Nanobody variants against a cyanobacterial alkylated DNA repair dioxygenase

A methionine, grouped with leucine and isoleucine side chains on neighboring strands, marked the site on the target, an alkylated DNA repair dioxygenase from Cyanophyceae. A helix and adjoining loops completed the surface facing the 124-residue nanobody. All structures and binding effects described here were predicted by computation, and none was measured.

Target sequence: MPSGKLFNCQMTSCGELGWISDIKGYRYSETHPNGKSWIPMPEMINNLAKDLASQIGESAYHPQTCLINYYQKGGKLGLHQDNSEKNLKPAIISISLGDDAIFLMGGNKRNFPTQEILLKSGDILILHGNSRLAFHGIKKIIPGTSSLLRNGGRLNLTIRQVY

Starting nanobody: QVQLQESGGGLEQAGDSLRLSCAASGLTSSIYMMGWFRQAPGKEREFVAYIFSNGSPTYYTNSVKGRFTISRDNAKNTVYLQMNSLKPEDTAVYYCARLNLDSSMILVRNMDYWGQGTQVTVSS

Backbone model:
């Protein structure tokens, strides 16, 4: 993953599509680099995303991918936009599990000020409309703030429609 | 200004039923989620149940599934929590809360408005 040097975490995908980052750039693919299909998105996650999206006026929301990030002690993710989707109108739905994280929320340009938001296990963050392309990131993980994950750390599920 | 007023709390015996009401006033037209939270002595406030403005879906914490039912009456701007088969572990201050869903960034945990709370006490 080209942005792997920006964070100390493990990453994979599940669903119809998965995100690939290599020498050719960033893209979504129906096929994992190992030649096999991605693991299917859990039905509960798919249905939760559809239900939430319908409540914000996106009744045709189609979850195509769920990006899974696991952050250990020292994990962070630099300020970025989620702009690799061919369709940038559908919401991004993010589910936090495990240790607390300090989330950075900015504006639509990199140099805009950011605010810090504490994300706790079970939190769901929805970015849509004017916030869909906002710069954001993870400043740090606060170790030991949850017992949900046996080995500690933070798991983040980011659900997207691509097309 | 949105205000939330809980009612219906009280002292019950284990196995009894109780219905909480949350009346909302000062509402503007919006898409929302409303829910119930509870806080037992010495514990953090915890999620109990959510309902969306269109009446569905509903979500419940595991310890109350099958016993508690959340519902709403939009004509009365009221959300209810029907609590059946009460247990001493249900003893807590119950809070009603509302999250407006018309913002472009929504954090589901951070409710915009909170009621004052109503005490529910369940004895053995």
């Amino acid at each position: 993953m080209p942005s792997g040097k920006l964070f100390n975490c493990q990453m994979t995908s599940c669903g119809e599509l998965g995100w690939i980052s290599d020498i050719k750039g960033y893209r979504y693919s129906e096929t994992h680099p190992n030649g096999k299909s991605w693991i299917p998105m859990p039905e509960m996650i798919n249905n939760l995303a559809k239900d939430l999206a319908s409540q914000i006026g996106e009744s045709a929301y189609h979850p195509q991918t769920c990006l899974i990030n696991y952050y250990q002690k020292g994990g962070k993710l630099g300020l970025h936009q989620d702009n690799s989707e061919k369709n940038l109108k559908p919401a991004i739905i993010s589910i936090s599990l495990g240790d607390d994280a300090i989330f950075l929320m900015g504006g639509n340009k990199r140099n805009f000020p950011t605010q810090e938001i504490l994300l706790k296990s079970g939190d769901i963050l929805i970015l849509h409309g004017n916030s869909r392309l906002a710069f954001h990131g993870i400043k740090k993980i606060i170790p030991g703030t949850s017992s949900l994950l046996r080995n500690g750390g933070r798991l983040n599920l980011t659900i997207r429609q691509v097309y | 200004q949105v205000q939330l007023q809980e009612s219906g709390g009280g002292l019950e015996q284990a196995g009894d039923s109780l219905r909480l009401s949350c009346a909302a006033s000062g509402l503007t037209s919006s898409i929302y989620m409303m829910g119930w939270f509870r806080q037992a002595p010495g514990k953090e406030r915890e999620f109990v149940a959510y309902i969306f403005s269109n009446g569905s879906p509903t979500y419940y914490t595991n310890s109350v599934k099958g016993r508690f039912t959340i519902s709403r009456d939009n004509a009365k701007n009221t959300v209810y929590l029907q609590m059946n088969s009460l247990k001493p572990e249900d003893t807590a201050v119950y809070y009603c809360a509302r999250l407006n869903l018309d913002s472009s960034m929504i954090l589901v945990r951070n409710m915009d408005y909170w009621g004052q709370g109503t005490q529910v006490t369940v004895s053995s």

Numbering is sequential along each chain and follows no antibody scheme. Initially, binder Ser104, Ile106 and Val108 in the CDR3 loop formed backbone-to-backbone hydrogen bonds with target His128, Ile126 and Ile124, respectively. Binder Met105 lay against the target's own Met105, and binder Arg109 formed a salt bridge with target Asp123. The CDR2 loop faced the target helix from Leu48 to Gln55. Each variant was made from, and compared with, the best design so far, termed the template.

(1) N54K, in CDR2, was computed to be favorable and was carried forward. Binder Asn54 had hydrogen-bonded to target Gln55, whereas the lysine only grazed target Ser54 and Gln55. Binder Leu107 also lost contact with target Leu125, so the contacts did not explain the gain.

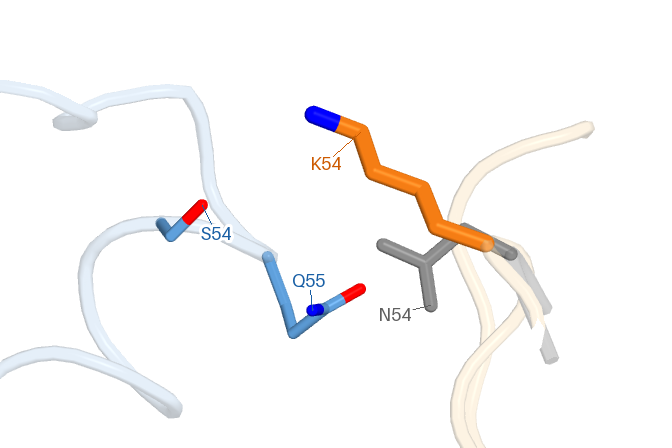
N54K beside target Ser54 and Gln55, with the old side chain in gray, the new one in orange and target residues in blue. Throughout, dashed lines are the polar contacts of just the one model drawn; some don't hold up in repeat predictions, and the text doesn't count them.

(2) G55D and P57L, both in CDR2, gave a predicted gain and entered the template. Neither glycine nor aspartate at binder position 55 touched the target steadily, and Leu57 rested on target Asp51 as the proline had. A backbone hydrogen bond to target Gln55 passed from binder Ser56 to Lys54. The loop may have settled differently against the helix, but neither change could be credited alone.

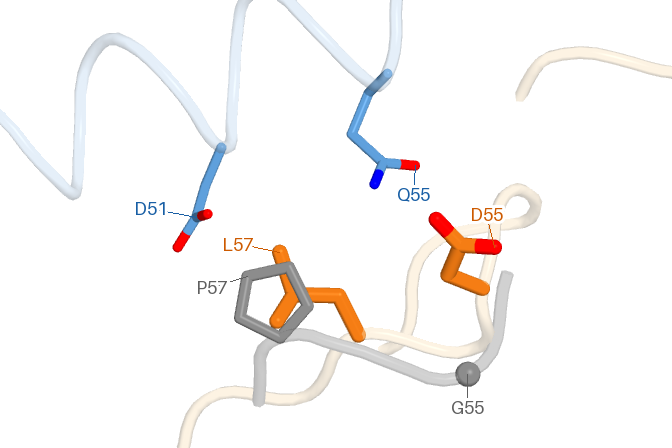
P57L and G55D with target Asp51 and Gln55.

(3) M105W with I106G, in CDR3, was predicted to be strongly deleterious and was discarded. Binder Met105 had nestled among target Met105, Ile117, Leu125 and Leu127, while binder Ile106 paired with the backbone of target Ile126. The variant could not be placed reliably on the target. Tryptophan may have been too bulky, or glycine too flexible to hold the pairing.

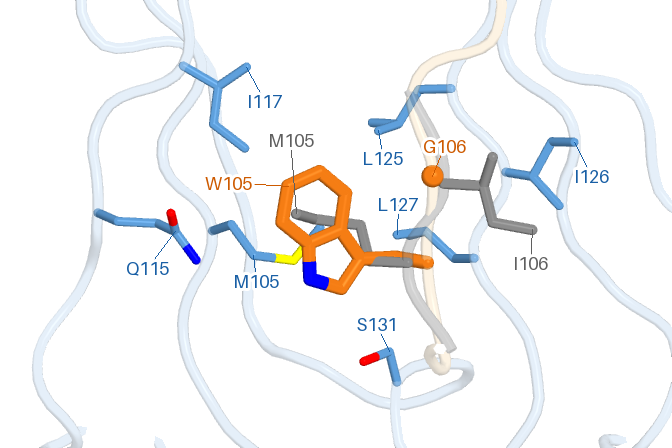
M105W and I106G with target residues including Met105, Ile117, Leu125, Ile126 and Leu127.

(4) K54A in CDR2 and S103N in CDR3 produced a predicted loss, leaving the template unchanged. Both positions kept their backbone hydrogen bonds, to target Gln55 and His128 respectively. Target Gln55 also gained packing from binder Ala54 and a hydrogen bond from binder Asp55, so the contacts offered no clear reason for the loss.

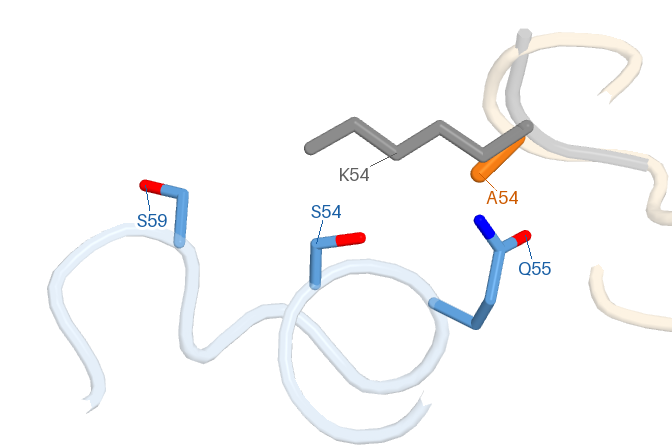
K54A with target Ser54, Gln55 and Ser59.

(5) V108L, in CDR3, made the nanobody more likely to bind, by the model, and was retained. Leucine preserved valine's backbone pairing and packing with target Ile124 and also reached target Leu52. The longer side chain plausibly filled hydrophobic space between strand and helix. In CDR2, Lys54 traded its hydrogen bond with target Gln55 for one to the backbone of target Ser54, and binder Asp55 bonded to Gln55 instead.

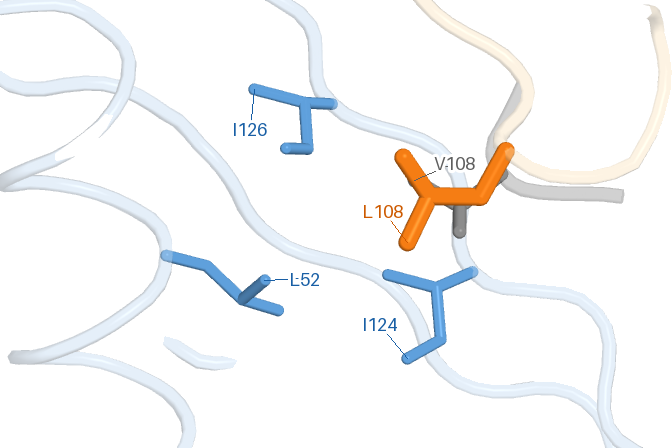
V108L with target Leu52, Ile124 and Ile126.

(6) F52V in CDR2 with S104P in CDR3 caused a large predicted loss and was set aside. Unlike phenylalanine, binder Val52 touched target Gln55 without reaching Leu52. Binder Pro104 kept the backbone pairing with target His128 but lacked serine's hydrogen bond to target Ser131 and its contact with Gly129. Binder Lys54 and Asp55 also lost their hydrogen bonds to the helix. Removal of the ring, the hydroxyl or both could have been responsible.

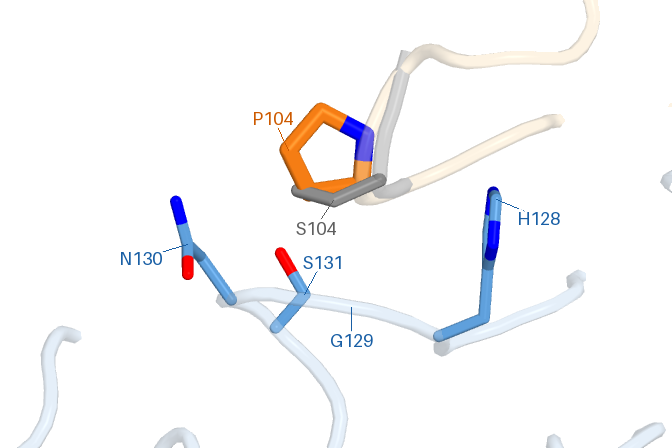
S104P with target His128, Gly129, Asn130 and Ser131.

(7) D55T, in CDR2, was computed to be unfavorable and was not kept. Threonine hydrogen-bonded to target Gln55, as aspartate had, and added packing against it, but binder Lys54 lost its bond to the backbone of target Ser54. The negative charge of aspartate may have helped orient the adjacent lysine.

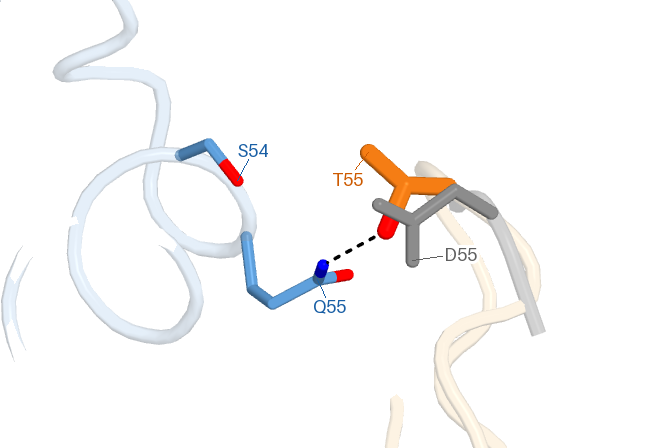
D55T with target Ser54 and Gln55.

(8) L57P in CDR2 and M105V in CDR3 were together predicted to be deleterious, and the template stood. Binder Leu57 had lain against target Asp51 and Gln55, which proline only brushed. Binder Val105 retained target Leu127 but no longer reached target Met105, Ile117 or Leu125, and the CDR2 hydrogen bonds to the helix rearranged. Reduced packing at either position was a likely cause.

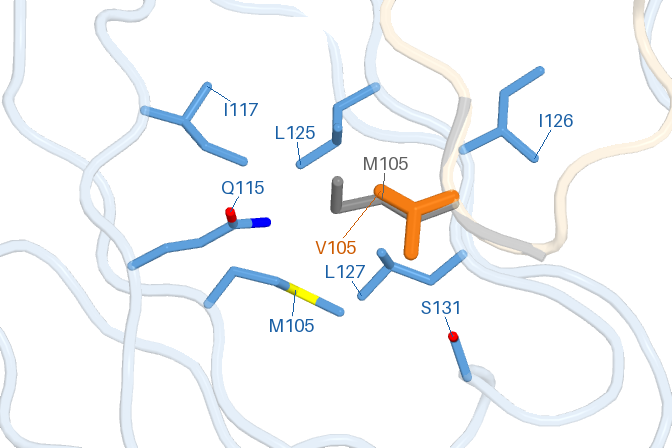
M105V with target residues including Met105, Ile117, Leu125 and Leu127.

(9) M34S, in CDR1, was predicted to be neutral and was not adopted. Neither methionine nor serine made lasting contact with the target, consistent with a position outside the interface.

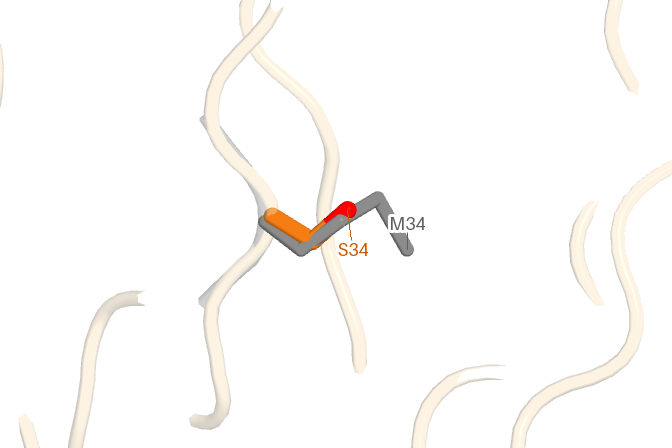
M34S, with no target residue near enough to be drawn.

(10) M33L in CDR1 with S103K in CDR3 yielded a predicted gain, and both changes joined the template. Binder position 33 had no steady target contact before or after, and Lys103 made the same backbone hydrogen bond to target His128 as serine. The contacts revealed neither the reason for the gain nor which change supplied it.

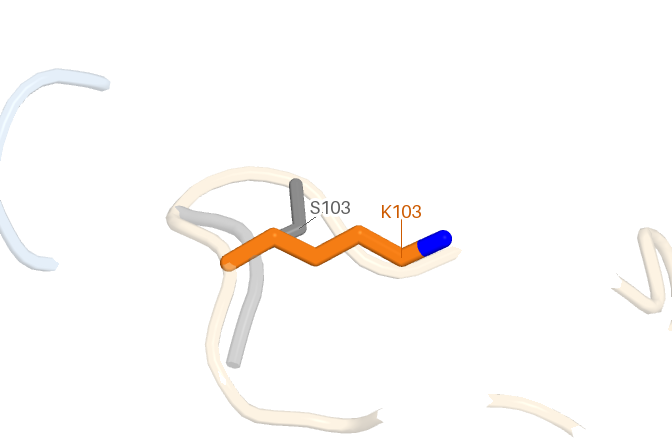
S103K, with no target residue near enough to be drawn.

(11) L57A in CDR2 with M105V in CDR3 left the nanobody less likely to bind, by the model, and was dropped. Alanine gave up leucine's contact with target Asp51 and scarcely reached Gln55, while valine again met only target Leu127. Binder Tyr59 also lost its packing against target Leu48. As in variant 8, shorter side chains appeared to cover the site less well, although the two positions were not tested separately.

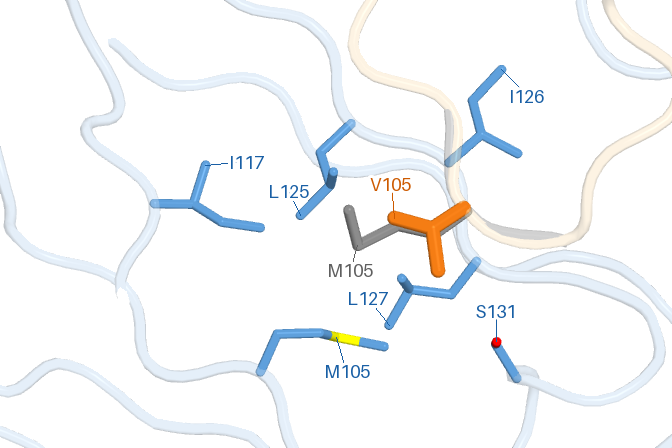
M105V with target Met105, Ile117, Leu125, Ile126, Leu127 and Ser131.

(12) D55S in CDR2 and L107R in CDR3 were computed to be unfavorable as a pair and were not retained. Serine still hydrogen-bonded to target Gln55, though binder Lys54 lost a bond to target Ser54. Binder Leu107 had contacted target Leu119 and Asp123, whereas arginine lay against target Ile117 and bonded to the backbone of Leu118. Binder Arg109 lost its own bond to that backbone and its contact with target Lys120, suggesting that the two arginines competed.

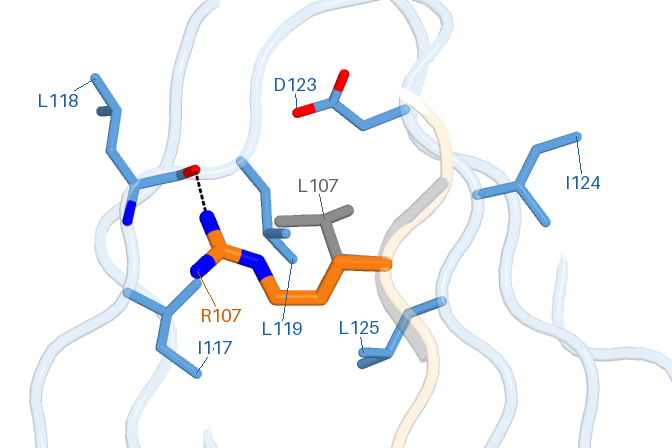
L107R with target residues including Ile117, Leu118, Leu119 and Asp123.

(13) I31N in CDR1 with Y59I in CDR2 was predicted to be beneficial and became the template. Binder Ile31 had only skimmed target Gln55, whereas the asparagine amide hydrogen-bonded to its backbone. Binder Ile59 replaced tyrosine's packing against target Leu48 with glancing contacts to Leu48, Leu52 and Ile124, and binder Lys54 lost a hydrogen bond to target Ser54. The new polar contact may have outweighed these losses, but its contribution was not isolated.

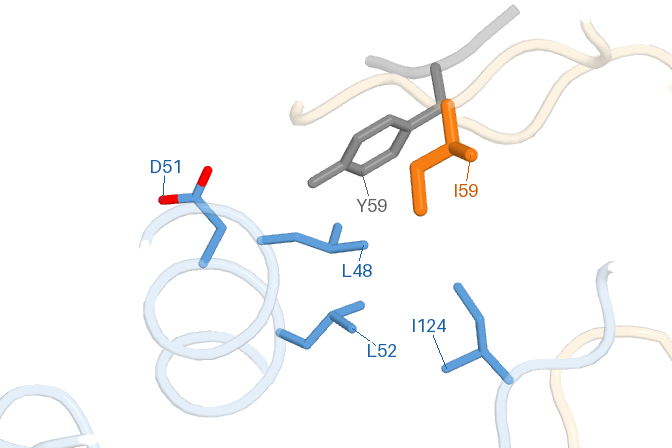
Y59I with target Leu48, Asp51, Leu52 and Ile124.

(14) S104G and L108P, both in CDR3, were computed to be strongly unfavorable and were rejected. Binder Ser104 had hydrogen-bonded to target His128 and Ser131, but glycine made only marginal contact. Binder Pro108 lost both the packing and the backbone pairing that leucine had made with target Ile124. Proline lacks a backbone amide hydrogen and glycine is very flexible, so both ends of the paired segment probably loosened.

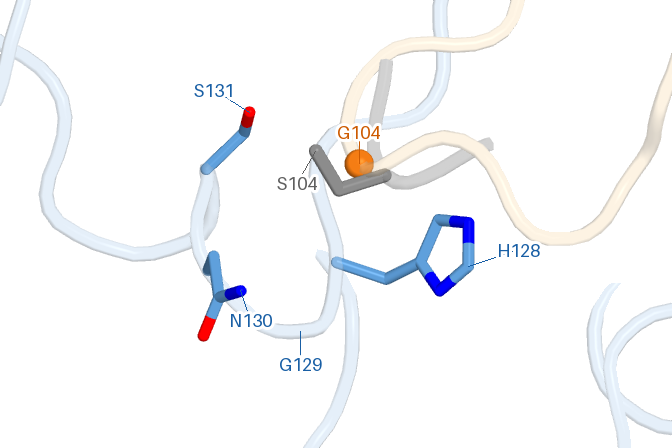
S104G with target His128, Gly129, Asn130 and Ser131.

(15) S104N with I106W, both in CDR3, gave a predicted loss, and the template was kept. Backbone pairing survived at both positions, and tryptophan added packing against target Gln55, Ile56, Ile126 and His128, plus a hydrogen bond to His128. However, binder Asn104 lacked serine's bond to target Ser131, and binder Asn31 lost its bond to target Gln55. The added contact apparently failed to compensate.

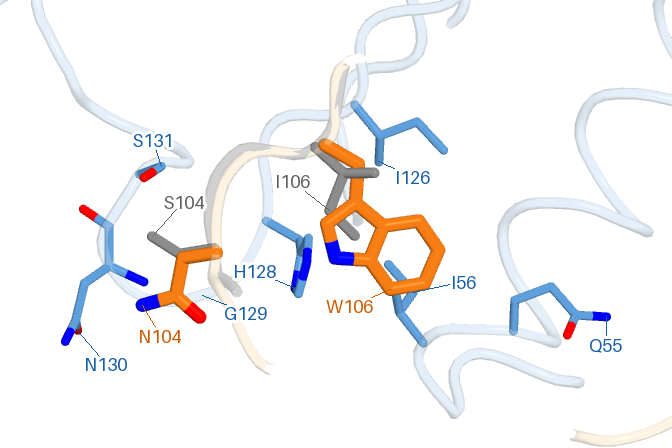
S104N and I106W with target residues including Gln55, Ile56, Ile126, His128 and Ser131.

(16) F52I, in CDR2, was predicted to be deleterious and was not carried forward. Isoleucine kept phenylalanine's contact with target Gln55 but, like valine in variant 6, missed target Leu52. Binder Lys54 lost its bond to the backbone of target Ser54, and binder Leu57 its packing against target Gln55. The aromatic ring seemed to provide reach that the branched side chains lacked, helping to seat CDR2 on the helix.

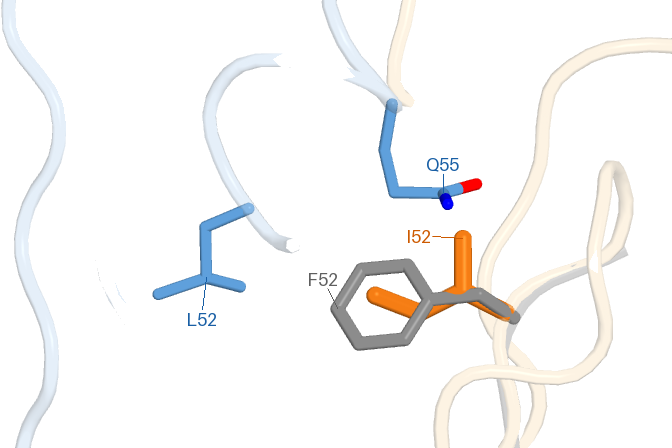
F52I with target Leu52 and Gln55.

(17) I59A, in CDR2, made binding less likely, by the model, and was discarded. Isoleucine had only lightly touched target Leu48, Leu52 and Ile124, and alanine made no stable contact. In addition, binder Phe52 came away from target Leu52, and binder Leu57 from target Gln55. Bulk at position 59 may therefore have mattered mainly by supporting its neighbors.

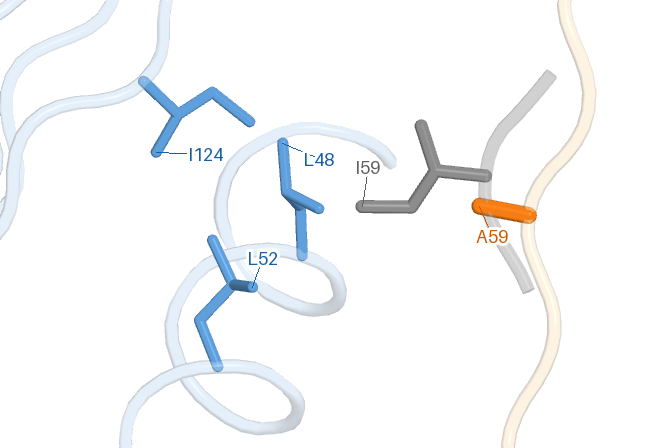
I59A with target Leu48, Leu52 and Ile124.

The best design overall was variant 13, which carried I31N, M33L, N54K, G55D, P57L, Y59I, S103K and V108L. It showed a large predicted gain over the starting nanobody. Its interface was modelled with confidence and also included a salt bridge from binder framework Glu44 to target Lys120.

Final nanobody: QVQLQESGGGLEQAGDSLRLSCAASGLTSSNYLMGWFRQAPGKEREFVAYIFSKDSLTIYTNSVKGRFTISRDNAKNTVYLQMNSLKPEDTAVYYCARLNLDKSMILLRNMDYWGQGTQVTVSS

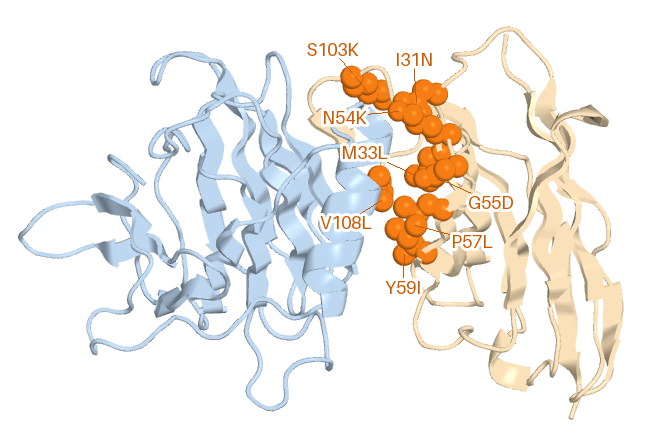
The final complex, with the target in pale blue, the binder in pale orange and side chains that differ from the start as orange spheres.

Along the target's strand, the predictions favored a CDR3 whose backbone at positions 104, 106 and 108 paired with target His128, Ile126 and Ile124. The preferred binder side chains were serine at 104, offering a hydroxyl to target Ser131; a long, flexible methionine at 105 for the hydrophobic cluster; and aliphatic residues at 106 to 108, with leucine ahead of valine at 108. Binder Arg109 complemented target Asp123 but was never varied.

Along the helix, the predictions favored aromatic Phe52 on the binder, lysine over asparagine at 54, aspartate over threonine at 55 and isoleucine over alanine at 59. Binder Asn31, Leu33, Leu57 and Lys103 were supported only by paired changes. The model disfavored replacing Phe52 with a smaller branched residue, shortening positions 57 and 105 together, and pairs that introduced Trp106 or Arg107. The largest predicted losses all came from paired changes that placed glycine or proline within binder positions 104 to 108.